The starting design is a helical minibinder of 64 residues, and the model finds no confident way to seat it on its target, a bacterial DUF669 domain-containing protein. Every structure and binding outcome here comes from computer prediction, and none has been measured in the laboratory.

Target sequence: MDNNNIERELDWDSEINKESEFTLLPEGDYNFTVVSFERARHQGSAKLPPCNKAIVKIKIDGGELGSTTIQHNLFLHTKCEGMLSEFFIAIGLKKHGEKLAMNWNAVQGKTGRCKVYIDTYTRNDGTEGQSNKIKRFLEPAQQSAPAAPSWKTGNKGGW

Starting binder sequence: NIYLTDEEFDQFLEEAVTAYLEALENGGEDAAEAAFDAYFDEAKKYMSPEDLEDFQYFFWSLVN

The two are predicted to dock like this:
Amino acid sequence: MDNNNIERELDWDSEINKESEFTLLPEGDYNFTVVSFERARHQGSAKLPPCNKAIVKIKIDGGELGSTTIQHNLFLHTKCEGMLSEFFIAIGLKKHGEKLAMNWNAVQGKTGRCKVYIDTYTRNDGTEGQSNKIKRFLEPAQQSAPAAPSWKTGNKGGW
Amino acid sequence: NIYLTDEEFDQFLEEAVTAYLEALENGGEDAAEAAFDAYFDEAKKYMSPEDLEDFQYFFWSLVN
Repeated sequence: MDNNNIERELDWDSEINKESEFTLLPEGDYNFTVVSFERARHQGSAKLPPCNKAIVKIKIDGGELGSTTIQHNLFLHTKCEGMLSEFFIAIGLKKHGEKLAMNWNAVQGKTGRCKVYIDTYTRNDGTEGQSNKIKRFLEPAQQSAPAAPSWKTGNKGGW
Repeated sequence: NIYLTDEEFDQFLEEAVTAYLEALENGGEDAAEAAFDAYFDEAKKYMSPEDLEDFQYFFWSLVN
């Protein structure tokens, strides 16, 4: 539906102003998909010593607003274990109270919910930029706060 | 653009954790989430992006 979308071919002298293929989403809760992850090293900051980290690429589904992909750090350090647990719970690989041996090869393709915010920053040339970032990971809808017995959830073989 | 000192960061984090846990005990998960949101919004005003990231990770590790 070319007329309902602003998709069209450009002429050789068309003006272009768009610099990004992603959308800035309003703050709120969104479904996400883990596209990939990369092993990396956190070099250290004043408050967090050097440690390994995962850079996860998270595609946020904004529906009619479009989608965006966020690169999010997950630090492999005990000071950050709460966020790690929230991430693995959100994507269905960890349950509350479970001791989990992390399996990073299993995260790709998993889905979950997260809360997204807008970060405002100043570029080197003095202009203002904005990007979406993850505020926190949310529990799956079928896995609420500390469990009612499974027979009351109506979910006998799953989750 | 006046960021918190390291001592002010630690105090802010402690106050946020305390407020969250008190809200959780007195008003349940919805109240606790509102407390976190309020402190996160304040943190955005006074923390560098690096410190805000640290605040998030330390906060969730301290309340869990």

Each design makes replacements in the binder of the best design so far and is compared with it.

## Design 1: positions 57 and 64

What does Tyr57Gln/Asn64Gln do? Tyr57 lies in the binder's third helix and Asn64 ends the chain. Without a reliable pose, neither has contacts to describe.

Result: The pair is expected to help greatly, and this becomes the best design so far. Gln57 hydrogen-bonds to the backbone of target Asn73 and packs against Phe75, Cys80 and Met83, while Gln64 only grazes target Gly82 and Glu86. The contacts suggest Gln57 matters more, though the two changed together.

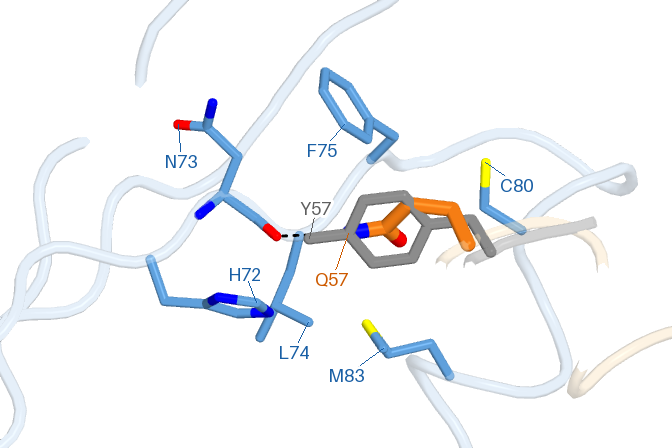
Tyr57Gln, with the old side chain gray, the new one orange, and target residues including Asn73, Phe75 and Met83 blue. In every panel, a dashed line is a polar contact in that particular model; the description keeps to bonds found in a majority of the models.

## Design 2: positions 36 and 40

How does Phe36Leu/Phe40Tyr fare? Both rings sit in the second helix and rest on target Lys135, with Phe40 also meeting Tyr117.

Result: These replacements are expected to hurt. Tyr40 keeps its packing and adds a hydrogen bond to target Tyr117, but Leu36 has no steady contact, and binder Asp41 loses its salt bridge to Lys135. The looser hold on that lysine may outweigh new packing by binder Asp6 and Glu53.

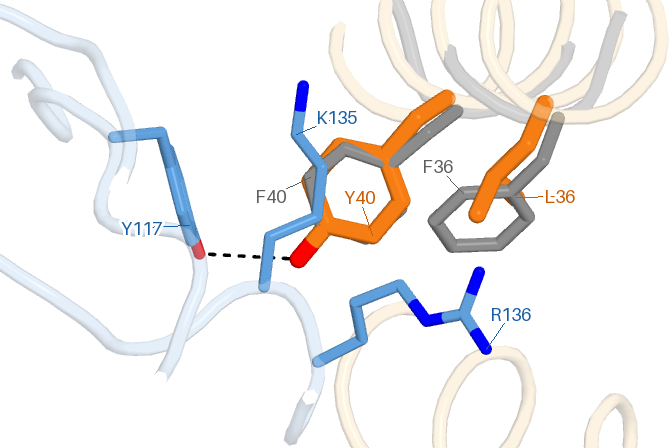
Phe36Leu/Phe40Tyr beside target Tyr117, Lys135 and Arg136.

## Design 3: position 62

Does Leu62Asn make a difference? Leu62, in the third helix, has no lasting contact with the target.

Result: Predicted binding is essentially unchanged, and Leu62 is kept. Asn62 also stays clear of the target, which probably explains why either side chain serves.

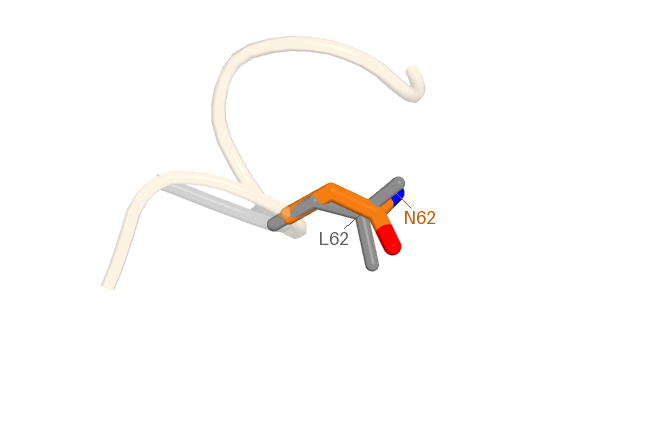
Leu62Asn, with no target residue near enough to draw.

## Design 4: position 60

What follows from Trp60Phe? This third-helix tryptophan lies against target Gly82, Met83, Glu86 and Arg136.

Result: The replacement is expected to help and is carried forward. Phe60 touches the same residues, so the contacts alone do not explain the gain. A single ring may fit here more comfortably than tryptophan's double ring.

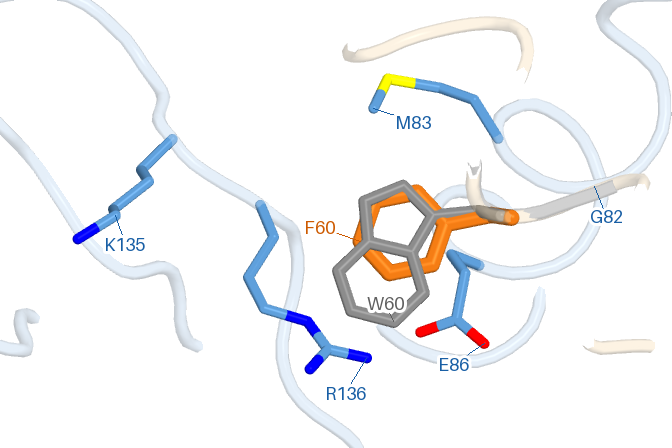
Trp60Phe among target Gly82, Met83, Glu86 and Arg136.

## Design 5: positions 44 and 54

What about Lys44Gln/Asp54Leu? Lys44, in the second helix, forms a salt bridge with target Glu27 and leans on Tyr117. Asp54, in the third, only brushes target Ser45, Lys47 and Leu48.

Result: Together they are expected to help, and both are kept. The pose shifts, and Gln44 trades the salt bridge for a hydrogen bond to the backbone of target Ile118 while staying on Tyr117. Leu54 packs against target Lys47 and Leu48, whose carbon chains plausibly suit leucine better than aspartate. Either replacement could account for the gain.

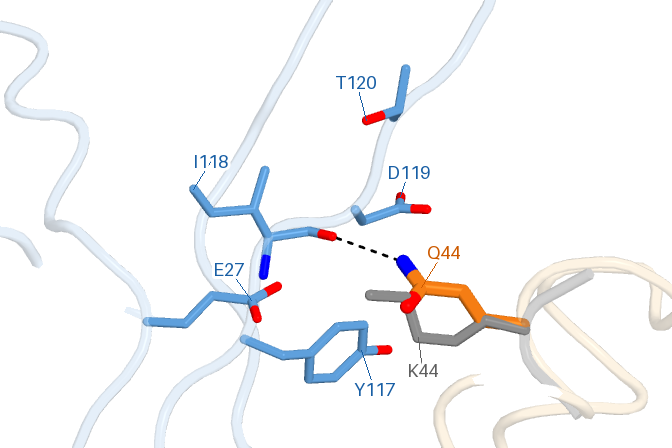
Lys44Gln near target Glu27, Tyr117 and Ile118.

## Design 6: positions 36 and 57

How does the binder respond to Phe36Glu/Gln57Val? Phe36 now rests on target Lys135 and Arg136. Gln57 bonds to the backbone of target Asn73 and touches Phe75, Cys80 and Met83.

Result: The pair is expected to hurt badly. Glu36 forms a salt bridge with target Arg136 but leaves Lys135. Val57, short and nonpolar, keeps Cys80 and Met83 but loses Phe75 and the hydrogen bond. Binder Asp41, Gln56 and Phe60 also lose contacts, and the new salt bridge apparently cannot compensate.

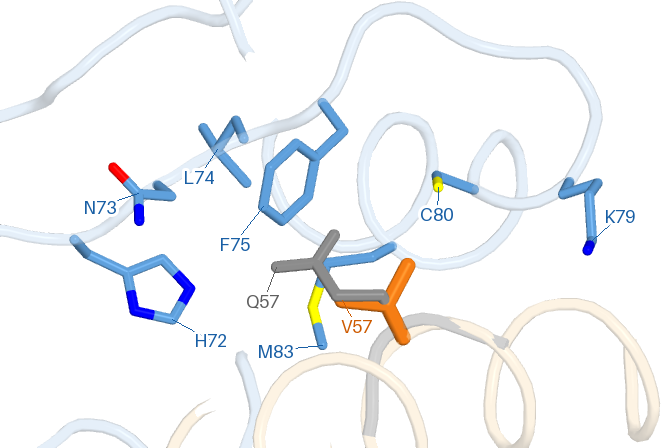
Gln57Val near target Asn73, Phe75, Cys80 and Met83.

## Design 7: positions 36 and 61

What happens with Phe36Ile/Ser61Arg? Phe36 covers target Lys135 and Arg136, while Ser61, in the third helix, hydrogen-bonds to the backbone of target Lys79, Glu81 and Gly82.

Result: A large loss in binding is predicted, along with a different pose. Ile36 has no steady contact. Arg61 touches target Gly82 and forms a salt bridge with Glu86, but the backbone bonds are gone. Arginine may be too long to nestle where serine does, though Ile36 could share the blame.

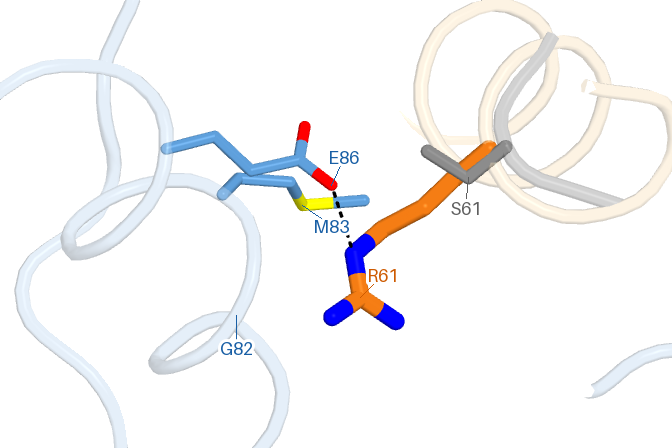
Ser61Arg near target Gly82, Met83 and Glu86, with the old binder laid onto the new pose.

## Design 8: positions 54 and 57

Where does Leu54Glu/Gln57Tyr lead? Leu54 packs against target Lys47 and Leu48, and Gln57 reaches Asn73, Phe75, Cys80 and Met83.

Result: This combination is expected to hurt severely. Glu54 swaps the packing for a hydrogen bond to target Ser45, while binder Asp51 comes off Lys47 and binder Phe58 off Cys80. Tyr57 retains the glutamine's contacts, including the backbone bond. Lost packing at position 54 and extra bulk at 57 are both possible causes.

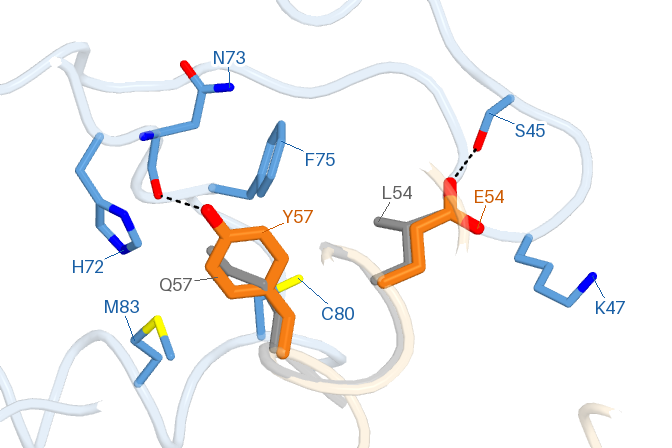
Leu54Glu/Gln57Tyr with target Ser45, Lys47, Asn73, Phe75 and Met83.

## Design 9: positions 50 and 57

What is the effect of Glu50Gln/Gln57Lys? Glu50, in the third helix, just grazes target Ser45. Gln57 lies against target Phe75, Cys80 and Met83 and bonds to the Asn73 backbone.

Result: The replacements are expected to hurt so much that no trustworthy pose remains. A positive charge among those largely nonpolar target residues is a plausible cause, but there are no contacts to check this against, and Gln50 may contribute.

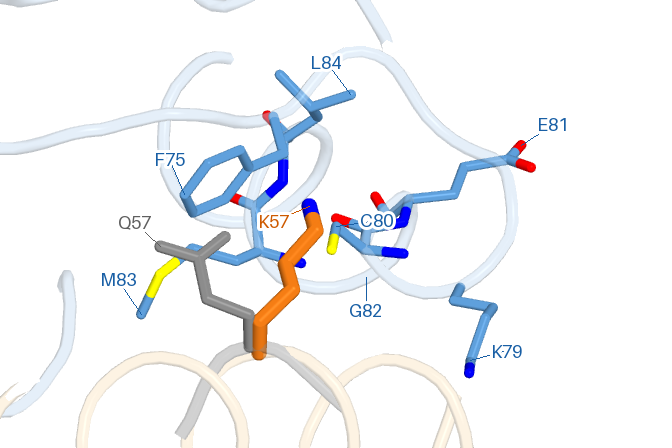
Gln57Lys near target Phe75, Cys80 and Met83, with the variant laid onto the earlier design's pose.

## Design 10: position 58

What does Phe58Leu change? This third-helix ring spans target Lys47, Leu48, Lys79 and Cys80.

Result: Leucine is expected to hurt. It keeps only the contact with target Lys79. Although still hydrophobic, it seems too small to bridge the two target loops as phenylalanine does.

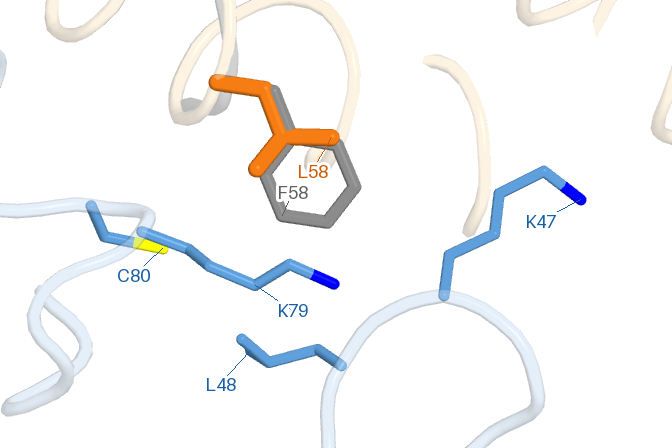
Phe58Leu with target Lys47, Leu48, Lys79 and Cys80.

## Design 11: positions 20 and 33

How does Tyr20Trp/Glu33Gln turn out? Tyr20, in the first helix, skims target Arg136. Glu33, in the second, lightly touches target Lys115 and Arg136.

Result: The pair is expected to hurt, and the binder adopts another pose. Neither new side chain holds a steady contact. Removing a negative charge near basic target residues may matter, but such faint contacts explain little.

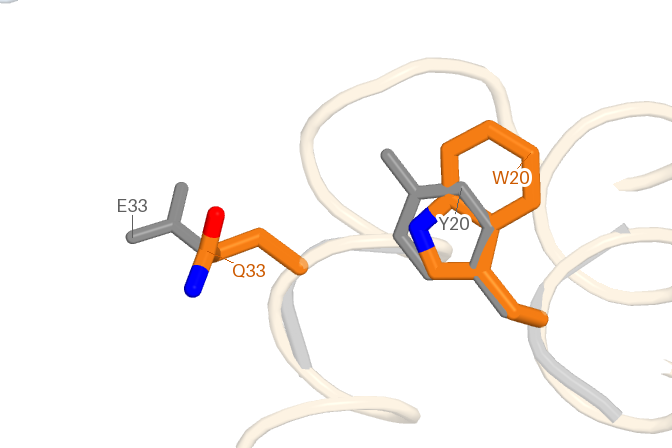
Tyr20Trp/Glu33Gln, with the old binder laid onto the new pose and no target residue near enough to draw.

## Design 12: positions 50 and 54

What comes of Glu50Asp/Leu54Ile? Glu50 brushes target Ser45, and Leu54 sits against Lys47 and Leu48.

Result: The prediction is about level, so neither replacement is adopted. Asp50 has no lasting contact, while Ile54 packs just where leucine did. Either hydrophobic side chain appears to suit position 54.

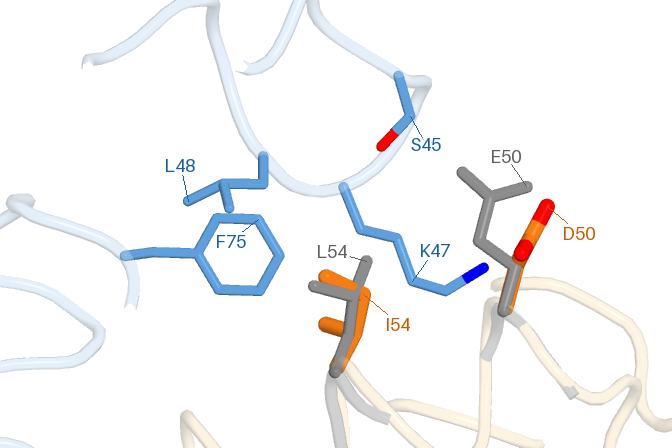
Glu50Asp/Leu54Ile near target Ser45, Lys47, Leu48 and Phe75.

## Design 13: position 58

What does Phe58Gln do? The ring being replaced lies across target Lys47, Leu48, Lys79 and Cys80.

Result: Glutamine is expected to hurt greatly. It hydrogen-bonds to the backbone of target Lys47 but packs only against Lys79, while binder Leu54 picks up target Phe75. As with leucine, losing the broad ring is the likely cost, and a polar group seems to suit the site even less.

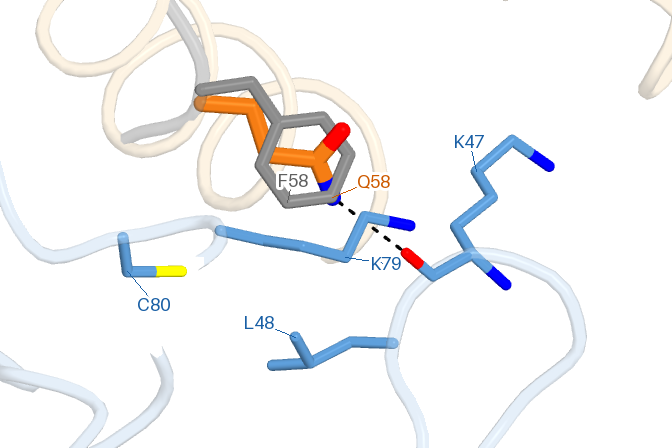
Phe58Gln beside target Lys47, Leu48, Lys79 and Cys80.

## Design 14: positions 33 and 60

How does Glu33Asp/Phe60Tyr compare? Glu33 makes only glancing contact with target Lys115 and Arg136. Phe60 packs against target Gly82, Met83, Glu86 and Arg136.

Result: The pair is expected to help, giving a new best design so far. The pose shifts, Asp33 forms a salt bridge with target Arg136, and binder Asp37 moves its own bridge from Lys135 to Arg136. Tyr60 leaves Arg136 but keeps its other partners. Better charge pairing may explain the gain, even with binder Glu29 now near the like-charged target Glu139, but neither replacement is tested alone.

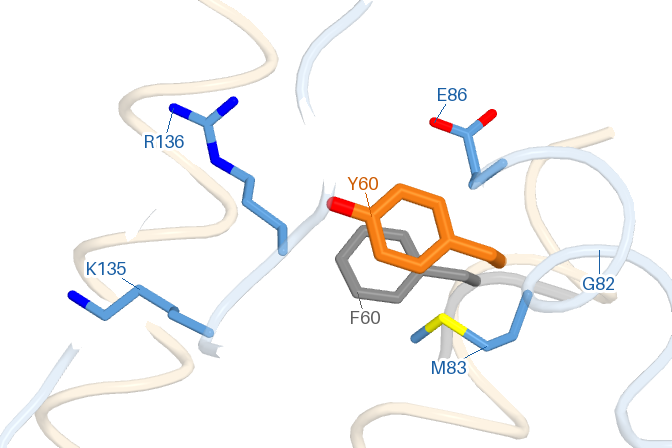
Phe60Tyr with target Gly82, Met83, Glu86 and Arg136.

## Design 15: positions 36 and 50

What happens on making Phe36Leu/Glu50Arg? Phe36 rests on target Lys135 and Arg136, and Glu50 now hydrogen-bonds to target Ser45.

Result: This is expected to hurt heavily, and the model can no longer place the binder with confidence. Losing the ring may weaken packing, and Arg50 may be repelled by target Lys47. Without a pose, both ideas are tentative.

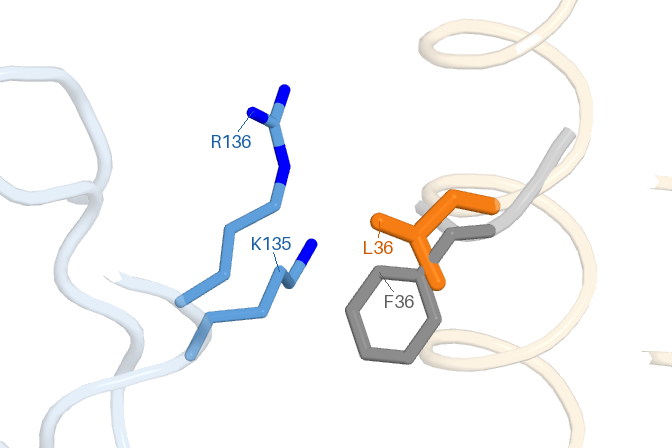
Phe36Leu near target Lys135 and Arg136, with the variant laid onto the earlier design's pose.

## Design 16: positions 33 and 57

What does Asp33Glu/Gln57Phe bring? Asp33 pairs with target Arg136. Gln57 bonds to the backbone of target Asn73 and packs against Phe75, Cys80 and Met83.

Result: These replacements are expected to hurt a great deal. Glu33 keeps the salt bridge, and binder Ser61 gains a bond to the backbone of target Cys80. Phe57 adds packing on target His72 and Asn73 but loses the hydrogen bond. Since tyrosine kept that bond in a design that also fared poorly, ring bulk may be part of the problem.

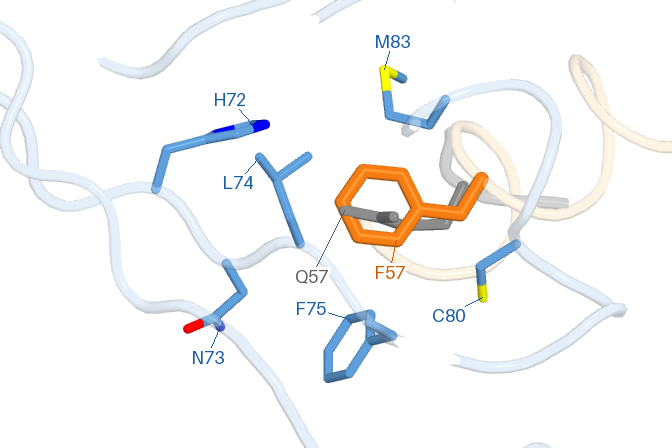
Gln57Phe among target His72, Asn73, Phe75, Cys80 and Met83.

## What the predictions favor

Design 14 is the best overall. It carries Glu33Asp/Lys44Gln/Asp54Leu/Tyr57Gln/Trp60Tyr/Asn64Gln, has a confident modelled interface, and is predicted to bind far better than the start.

Final binder sequence: NIYLTDEEFDQFLEEAVTAYLEALENGGEDAADAAFDAYFDEAQKYMSPEDLELFQQFFYSLVQ

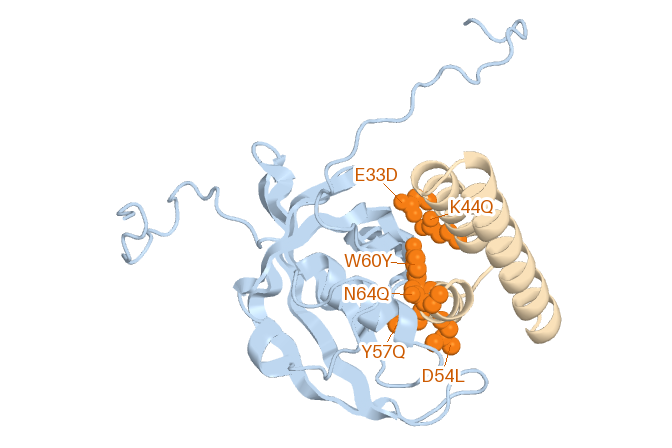
The final complex, with the target pale blue, the binder pale orange and side chains that differ from the start as orange spheres.

On the binder's third helix, the predictions favor phenylalanine at 58 to span target Lys47, Leu48, Lys79 and Cys80, with leucine or isoleucine alongside at 54. They favor glutamine at 57, joining a bond to the target's Asn73 backbone with packing on Phe75, Cys80 and Met83. Position 60 suits a single aromatic ring over target Gly82 and Met83, and 61 a small serine that bonds to the neighboring backbone.

On the second helix, they favor Phe36 and Phe40 against target Lys135, with Asp33, Asp37 and Asp41 pairing with Arg136 or Lys135, and Gln44 reaching the Ile118 backbone. Elsewhere, binder Asp6 and Asp51 offer negative charge to target Lys47, while position 62 tolerates either residue tried.

The clearest thing to avoid is replacing Phe58 with a smaller or polar side chain. Designs that replace Phe36, Gln57 or Ser61, or put a charge at 54, also fare worse in the predictions, though always alongside a second replacement. A new salt bridge or hydrogen bond is a poor trade here when it costs established packing or backbone bonds.